The target is a DUF3718 domain-containing protein from Colwelliaceae. Its binding site comprises a largely hydrophobic strand, a second, more polar strand, and neighbouring helices and loops. The binder is a nanobody.

Target sequence: MKPLIFITFAAFAGFVYVPASQSANLASNICEYVAVDDKGRLRKLLKSNRLKLRNVFKDVSCDNDNILIFAAKKNAKEIGQLLIKKLPKGVIESELENLVSISPQLAELAQARIN

Starting nanobody: EVQLVESGGGVVQPGGSLRLSCAASGFTFDDYIMHWVRQAPGKGPEWVSSISRGADIILYADSVKGRFTISRDNSKNTLYLQMNSLRPEDTALYYCARTKRMTVTPDGYYLQIDYSSQGTLVTVSS

The two are predicted to dock like this:
């Protein structure tokens, strides 16, 4: 087994930093719009790129949070409501405990959606 | 056992093209975001491109935008990188990697790689 493959150097250390770029901006814009609760720009971005909200939830992490928890932490009420309305009920149910500790308002909406 | 096996590297003249492939086995390929990363001799790793599970989010480094095209075929468990208009500064060991998520922070996008291939050498020289 090669010593380089055994993770003695940065390529196999598990992190690669990516400076902001124009193409990287799609993922960055998703997190930015959630952070400022800009539902209009978020919906436009998803539509123009043919993105499904479910897939964004699976693929994108903002500050190591999924976008629903990130919205809750940022007090992004409009986007939080959109996510609770559009994501599968099983996803909403699995996040309820986390929501209770972060945003009682969104947790109440999540509970109503499950009921 | 998880495997990522890349191919398609070689020597090419400036302005030429190469197509890299990365064959995946031992895991559910379409559950992962896939990436190309390159490393020139004596330098640190440089992110090249990323593609989401369903290929609906695609990201490129500024240095390759417009010249490289990432794609994936989930039915063949294979990741691709089409490299056109190659330049000497594209000379590097190219490897593919998988992650669970596209992680975004205020400082930028970064990869939490849990498995990567050994790499294939691309040399661009006259």
């Amino acid at each position: 087994m090669k010593p380089l493959i055994f993770i003695t150097f940065a390529a196999f250390a598990g992190f690669v930093y990516v400076p902001a770029s124009q193409s990287a901006n799609l993922a960055s814009n998703i997190c930015e719009y959630v952070a400022v609760d800009d539902k209009g720009r978020l919906r436009k971005l998803l539509k123009s790129n043919r993105l499904k909200l479910r897939n964004v939830f699976k693929d994108v992490s903002c500050d190591n949070d999924n976008i629903l928890i990130f919205a809750a932490k940022k007090n992004a009420k409009e986007i939080g409501q959109l996510l609770i309305k559009k994501l599968p009920k099983g996803v909403i149910e699995s996040e309820l405990e986390n929501l209770v500790s972060i945003s009682p308002q969104l947790a109440e909406l999540a509970q109503a959606r499950i009921n | 056992e998880v495997q990522l096996v890349e191919s398609g590297g070689g020597v090419v003249q400036p302005g030429g093209s190469l197509r890299l492939s990365c064959a995946a086995s031992g895991f559910t390929f379409d559950d992962y975001i896939m990436h190309w990363v390159r490393q020139a001799p004596g330098k640190g790793p440089e992110w090249v491109s990323s593609i989401s599970r369903g290929a609906d989010i695609i990201l490129y480094a500024d240095s390759v935008k417009g010249r490289f095209t990432i794609s994936r075929d989930n039915s063949k468990n294979t990741l691709y990188l089409q490299m056109n208009s190659l330049r000497p500064e594209d000379t590097a060991l190219y490897y593919c990697a998988r992650t669970k998520r596209m992680t975004v922070t205020p400082d930028g996008y970064y990869l939490q790689i849990d498995y990567s291939s050994q790499g294939t050498l691309v040399t661009v020289s006259s």

Every structure and effect described here comes from computation rather than measurement. Numbering is sequential along each chain, not by an antibody scheme. Target residues are always labelled as such, and all others are the nanobody's.

At the start, Tyr109, Leu111 and Ile113 form backbone hydrogen bonds along the first strand, with target Val18, Val16 and Gly14. Met102 and Val104 pair likewise around the second, with target Asp59, Ser61 and Asp63.

## Mutant 1

Q: Quick check on R53Y, T105D and G108S: gain, loss, or wash?

A: A large predicted loss, and the starting design stays. Arg53 forms a salt bridge with target Asp59, which neutral tyrosine cannot reproduce, while Thr105 and Gly108 only graze the target. The mutant cannot be placed reliably, so blaming the lost charge is an inference.

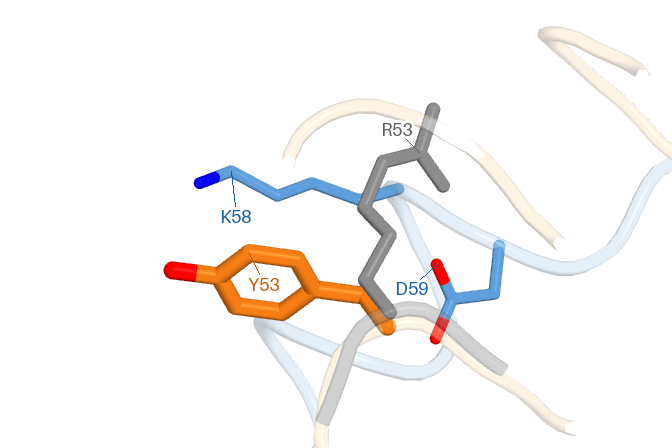
R53Y laid onto the earlier design's pose, with the old side chain gray, the new one orange, and target Lys58 and Asp59 blue. Only one of the repeated predictions is pictured each time, with dashes for its possible hydrogen bonds; the description keeps to bonds found in a majority of the models.

## Mutant 2

Q: Tighter or looser binding after L59Y, M102K and D107F?

A: Much looser, by prediction. Beforehand, Leu59 rests against target Ala24, Met102 pairs with the second strand, and Asp107's backbone bonds to target Tyr17. Added bulk or charge may disturb these contacts, but no dependable complex emerges to show how.

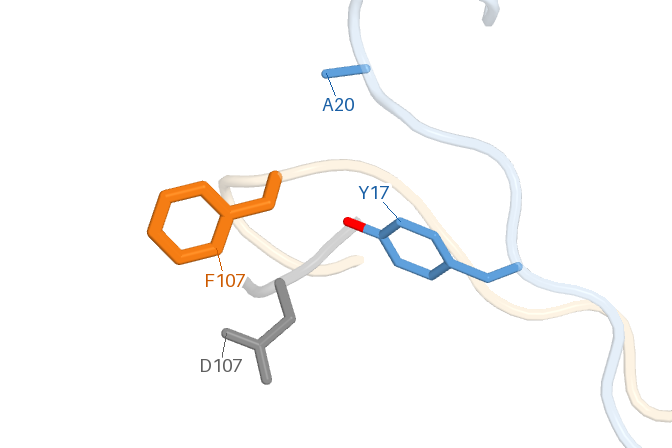
D107F with target Tyr17 and Ala20.

## Mutant 3

Q: Does the R53Y, D107E, L111T mutant bind more tightly than the best design so far?

A: No, it is predicted to bind far less tightly, and its position is uncertain. Arg53's charge goes again, and Leu111, which lies against target Val16, becomes smaller and more polar. Either could matter, as could the longer acid at 107.

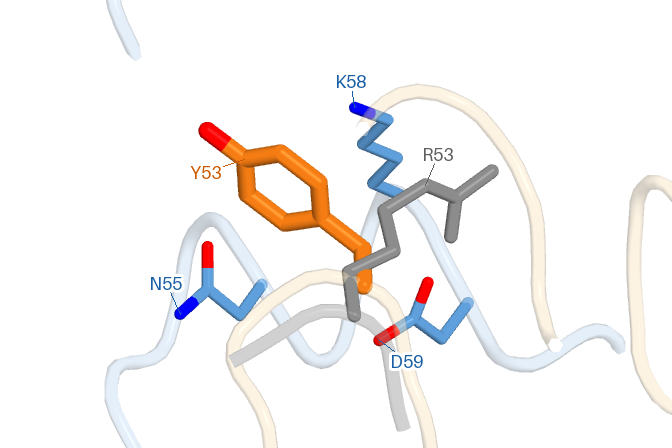
R53Y with target Asn55, Lys58 and Asp59.

## Mutant 4

Q: I33K, D107F and Y109T: gain, loss, or wash?

A: A large predicted loss. Originally, Ile33 touches target Asp59 and Tyr109 covers target Val18. Lysine might pair with the aspartate, while threonine offers the valine less hydrophobic surface, but without a trustworthy pose neither idea can be checked.

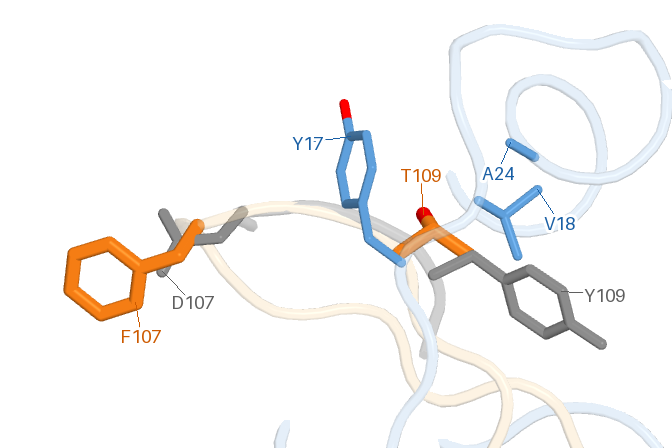
Y109T and D107F with target Tyr17, Val18 and Ala24.

## Mutant 5

Q: Tighter or looser after R101H, M102I and Y109L?

A: Much tighter, as computed, making this the best design so far. His101 still touches target Ser61, Ile102 keeps the backbone bonds to target Asp59 and Ser61, and Leu109 keeps both bonding and packing with target Val18. Elsewhere, Leu59 shifts from target Ala24 to target Asn25, and Tyr115 reaches target Ala11.

Such similar contacts explain little of the gain. Beta-branched isoleucine may steady the strand shape, and leucine may fit the valine better, but no replacement can be credited alone.

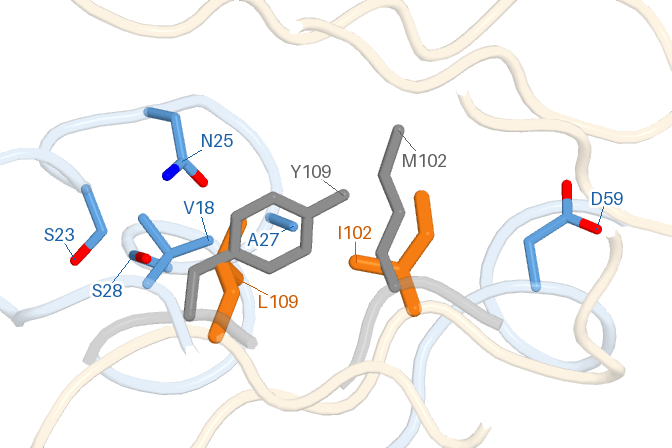
Y109L and M102I with target Val18, Asn25, Ala27 and Asp59.

## Mutant 6

Q: Do I102L, G108L and L111K tighten binding relative to mutant 5?

A: No, expected binding is far weaker, with no settled pose. Lysine puts a charge where Leu111 meets hydrophobic target Val16, a plausible cause. The leucines also remove Ile102's beta branch and add bulk where Gly108 skims the target.

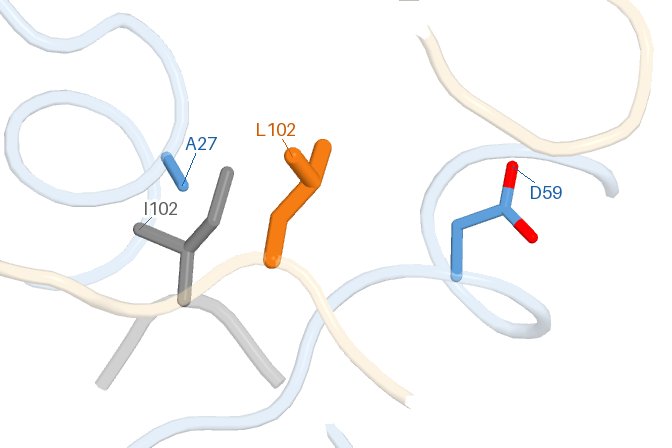
I102L with target Ala27 and Asp59.

## Mutant 7

Q: Quick check on D56M, G108F and Y115L: gain, loss, or wash?

A: A large computed loss. Met56 removes a negative charge near target Asp59 and still touches target Leu51, but trades a hydrogen bond to target Asn55 for packing. Phe108 settles against target Tyr17 and Pro19, while position 115 loses target Ala11 and Gln112 loses target Phe15. The new packing apparently fails to compensate.

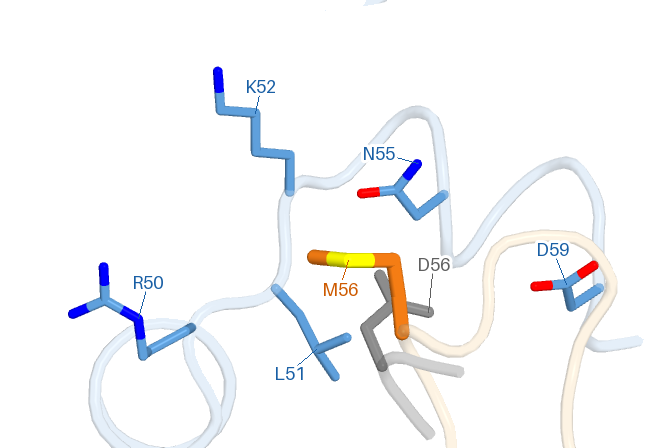
D56M with target Leu51, Asn55 and Asp59.

## Mutant 8

Q: Tighter or looser after S52H, L111S and I113L?

A: Far looser in the prediction, which leaves the pose unresolved. In mutant 5, Ser52 sits against target Asp59, and Leu111 and Ile113 both contact target Val16. Serine at 111 probably strips away hydrophobic cover, and histidine may crowd the aspartate.

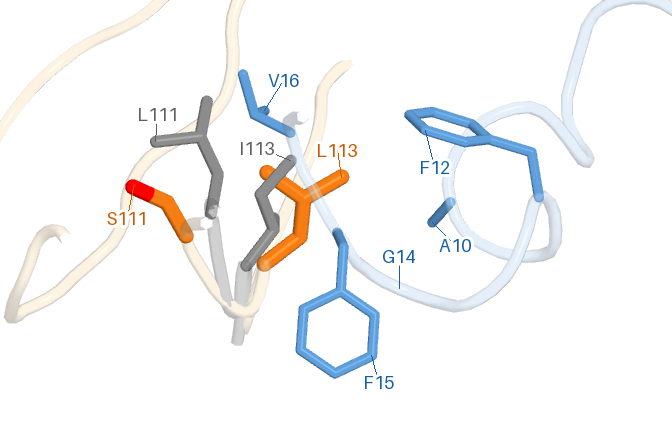
I113L and L111S with target Gly14, Phe15 and Val16.

## Mutant 9

Q: Does the R53H, I102H, D114R mutant bind more tightly than the best design so far?

A: No, predicted binding is much weaker, with no reliable placement. Histidine is shorter than arginine and mostly neutral, so it probably cannot sustain Arg53's salt bridge to target Asp59. Ile102 bonds to that same residue's backbone, whereas Asp114 only brushes target Phe12 and Ala13.

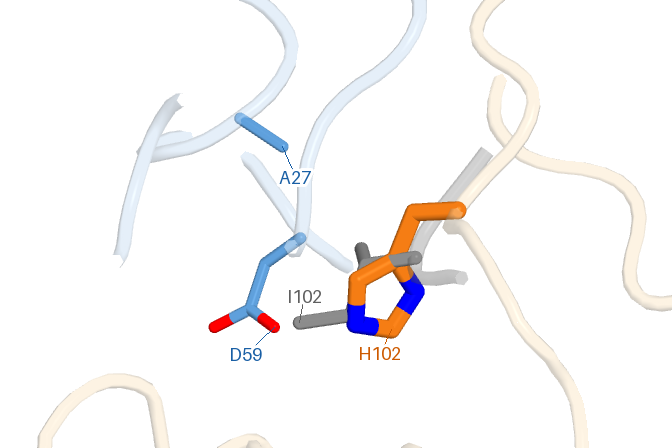
I102H with target Ala27 and Asp59.

## Mutant 10

Q: D30S, I57L and Y110L: gain, loss, or wash?

A: A predicted gain, and all three replacements join the best design so far. Like their predecessors, Leu57 lies against target Leu26 and Leu51, and Leu110 against target Phe15 and Tyr17. Position 30 has no lasting contact before or after. Leucine may fit these hydrophobic patches better, though the unchanged partners leave the gain unexplained.

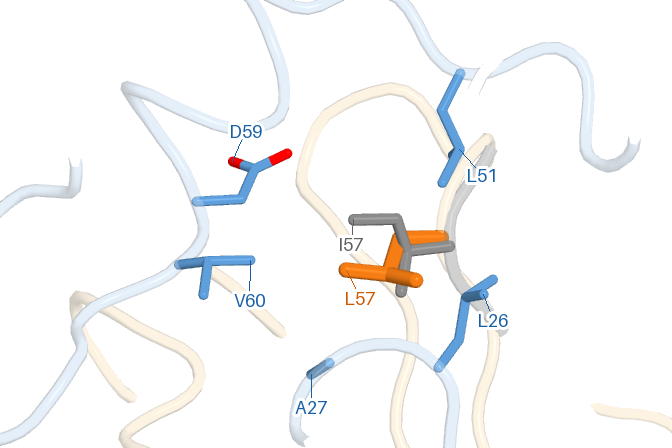
I57L with target Leu26, Ala27 and Leu51.

## Mutant 11

Q: Tighter or looser after D56S, L57F and I113L?

A: Much looser than mutant 10, as modelled. Ser56 loses the hydrogen bond to target Asn55. Phe57 keeps target Leu26 but leaves target Leu51 for target Ala27, Asp59 and Val60. Leu113 retains its contacts, yet Pro45, Trp47 and Ser52 lose packing, suggesting that the larger ring may nudge the nanobody aside.

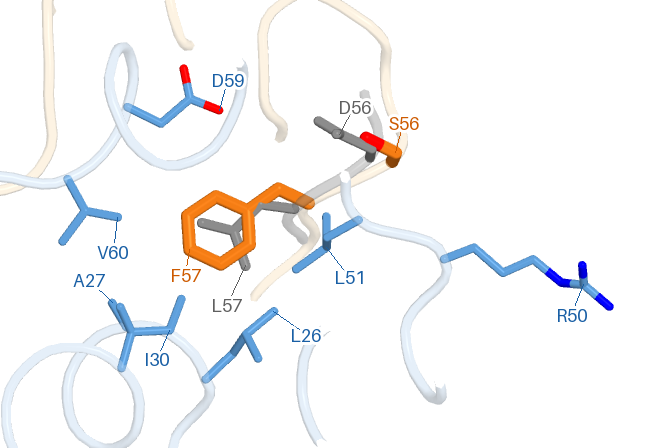
L57F and D56S with target Leu26, Leu51, Asp59 and Val60.

## Mutant 12

Q: Do I102R, L111V and I113T give tighter binding than the best design so far?

A: No, computed binding is far weaker and the arrangement uncertain. Leu111 and Ile113 cover target Val16, which shorter valine and polar threonine probably do less well. Arginine also brings a long, charged side chain into the pairing at the second strand.

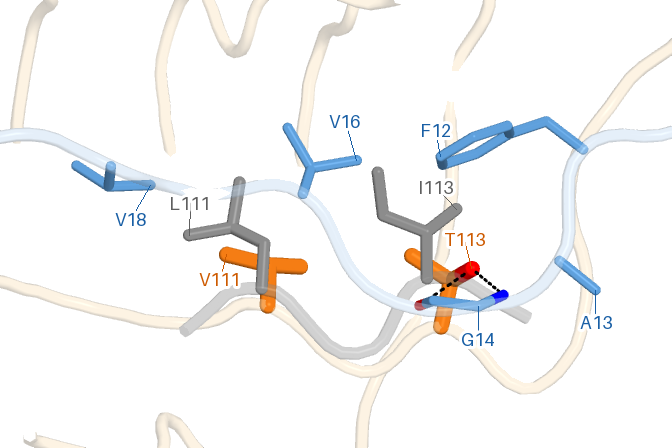
I113T and L111V with target Gly14, Val16 and Val18.

## Mutant 13

Q: Quick check on R53S, P106G and Q112P: gain, loss, or wash?

A: A predicted loss. Ser53 hydrogen-bonds to target Lys58 and Asp59, perhaps partly offsetting the missing salt bridge. Pro112 keeps target Phe15 but drops the hydrogen bond to target Asn64, and Gly106 gives up a glancing contact with target Asp63. Leu111 gains target Val18, while Pro45, Trp47 and Ser52 lose packing.

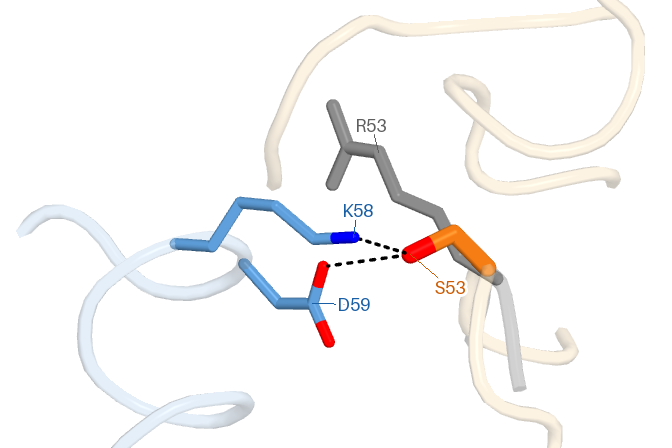
R53S with target Lys58 and Asp59.

## Mutant 14

Q: Tighter or looser after R53N, I102H and I113T?

A: Far looser, by prediction. Asn53 hardly reaches target Lys58 and Asp59. Thr113 adds a hydrogen bond to target Gly14 but lets go of target Val16, and Lys65 and Asp107 lose bonds to the target's backbone. Backbone pairing survives at 102 and 113, suggesting that it is not enough by itself.

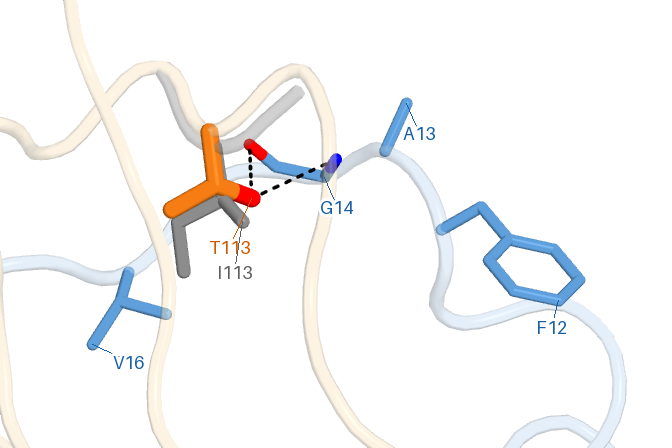
I113T with target Phe12, Gly14 and Val16.

## Mutant 15

Q: Does the D56E, V104L, G108A mutant bind more tightly than the best design so far?

A: No, it is expected to bind far less tightly, and no convincing pose appears. Val104 nestles against target Ala27, Ser28 and Cys31, Asp56 bonds to target Asn55, and Gly108 skims target Val18 to Ala20. Each replacement adds a carbon, so crowding is a possible cause.

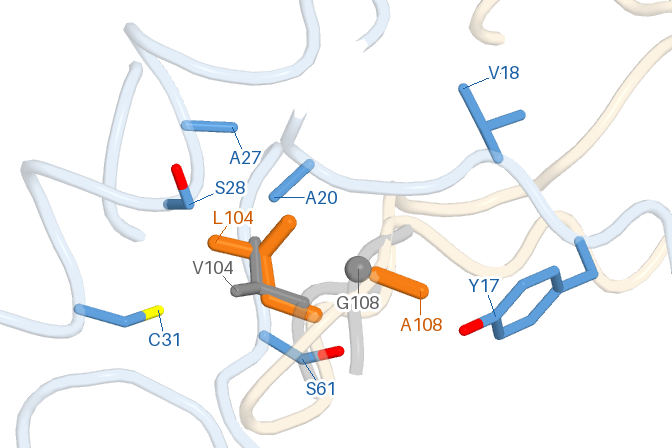
V104L and G108A with target Val18, Ala27, Ser28 and Cys31.

## What the target wants

The best design overall is mutant 10, carrying D30S, I57L, R101H, M102I, Y109L and Y110L. It is predicted to bind far better than the start, with a confidently modelled interface.

Final nanobody: EVQLVESGGGVVQPGGSLRLSCAASGFTFSDYIMHWVRQAPGKGPEWVSSISRGADLILYADSVKGRFTISRDNSKNTLYLQMNSLRPEDTALYYCARTKHITVTPDGLLLQIDYSSQGTLVTVSS

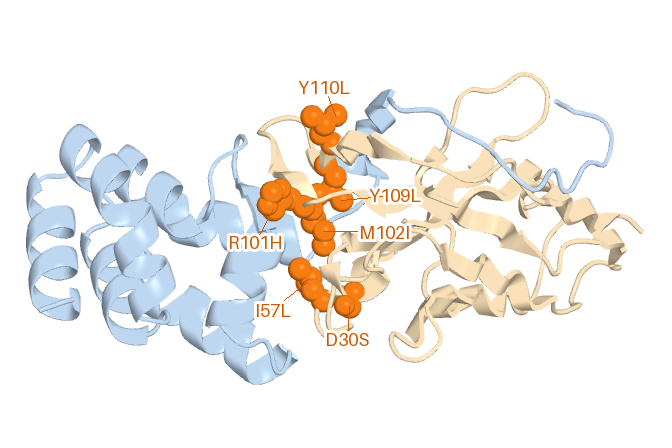
The final complex, with the target pale blue, the nanobody pale orange, and side chains that differ from the start as orange spheres.

The predictions favor a loop that pairs backbone to backbone along both target strands, through positions 102 and 104 on one side and 109, 111 and 113 on the other. Aliphatic side chains suit it: isoleucine at 102 and 113, valine at 104, and leucine at 109 to 111. Outside the loop, they favor Arg53 opposite target Asp59, Asp56 bonding to target Asn55, and Leu57 against target Leu26 and Leu51.

Because replacements come in groups, each preference is an inference. On that basis, the predictions argue against removing Arg53's charge, shortening Leu111, putting polar side chains at 102, 111 or 113, and adding bulk at 57, 104 or 108.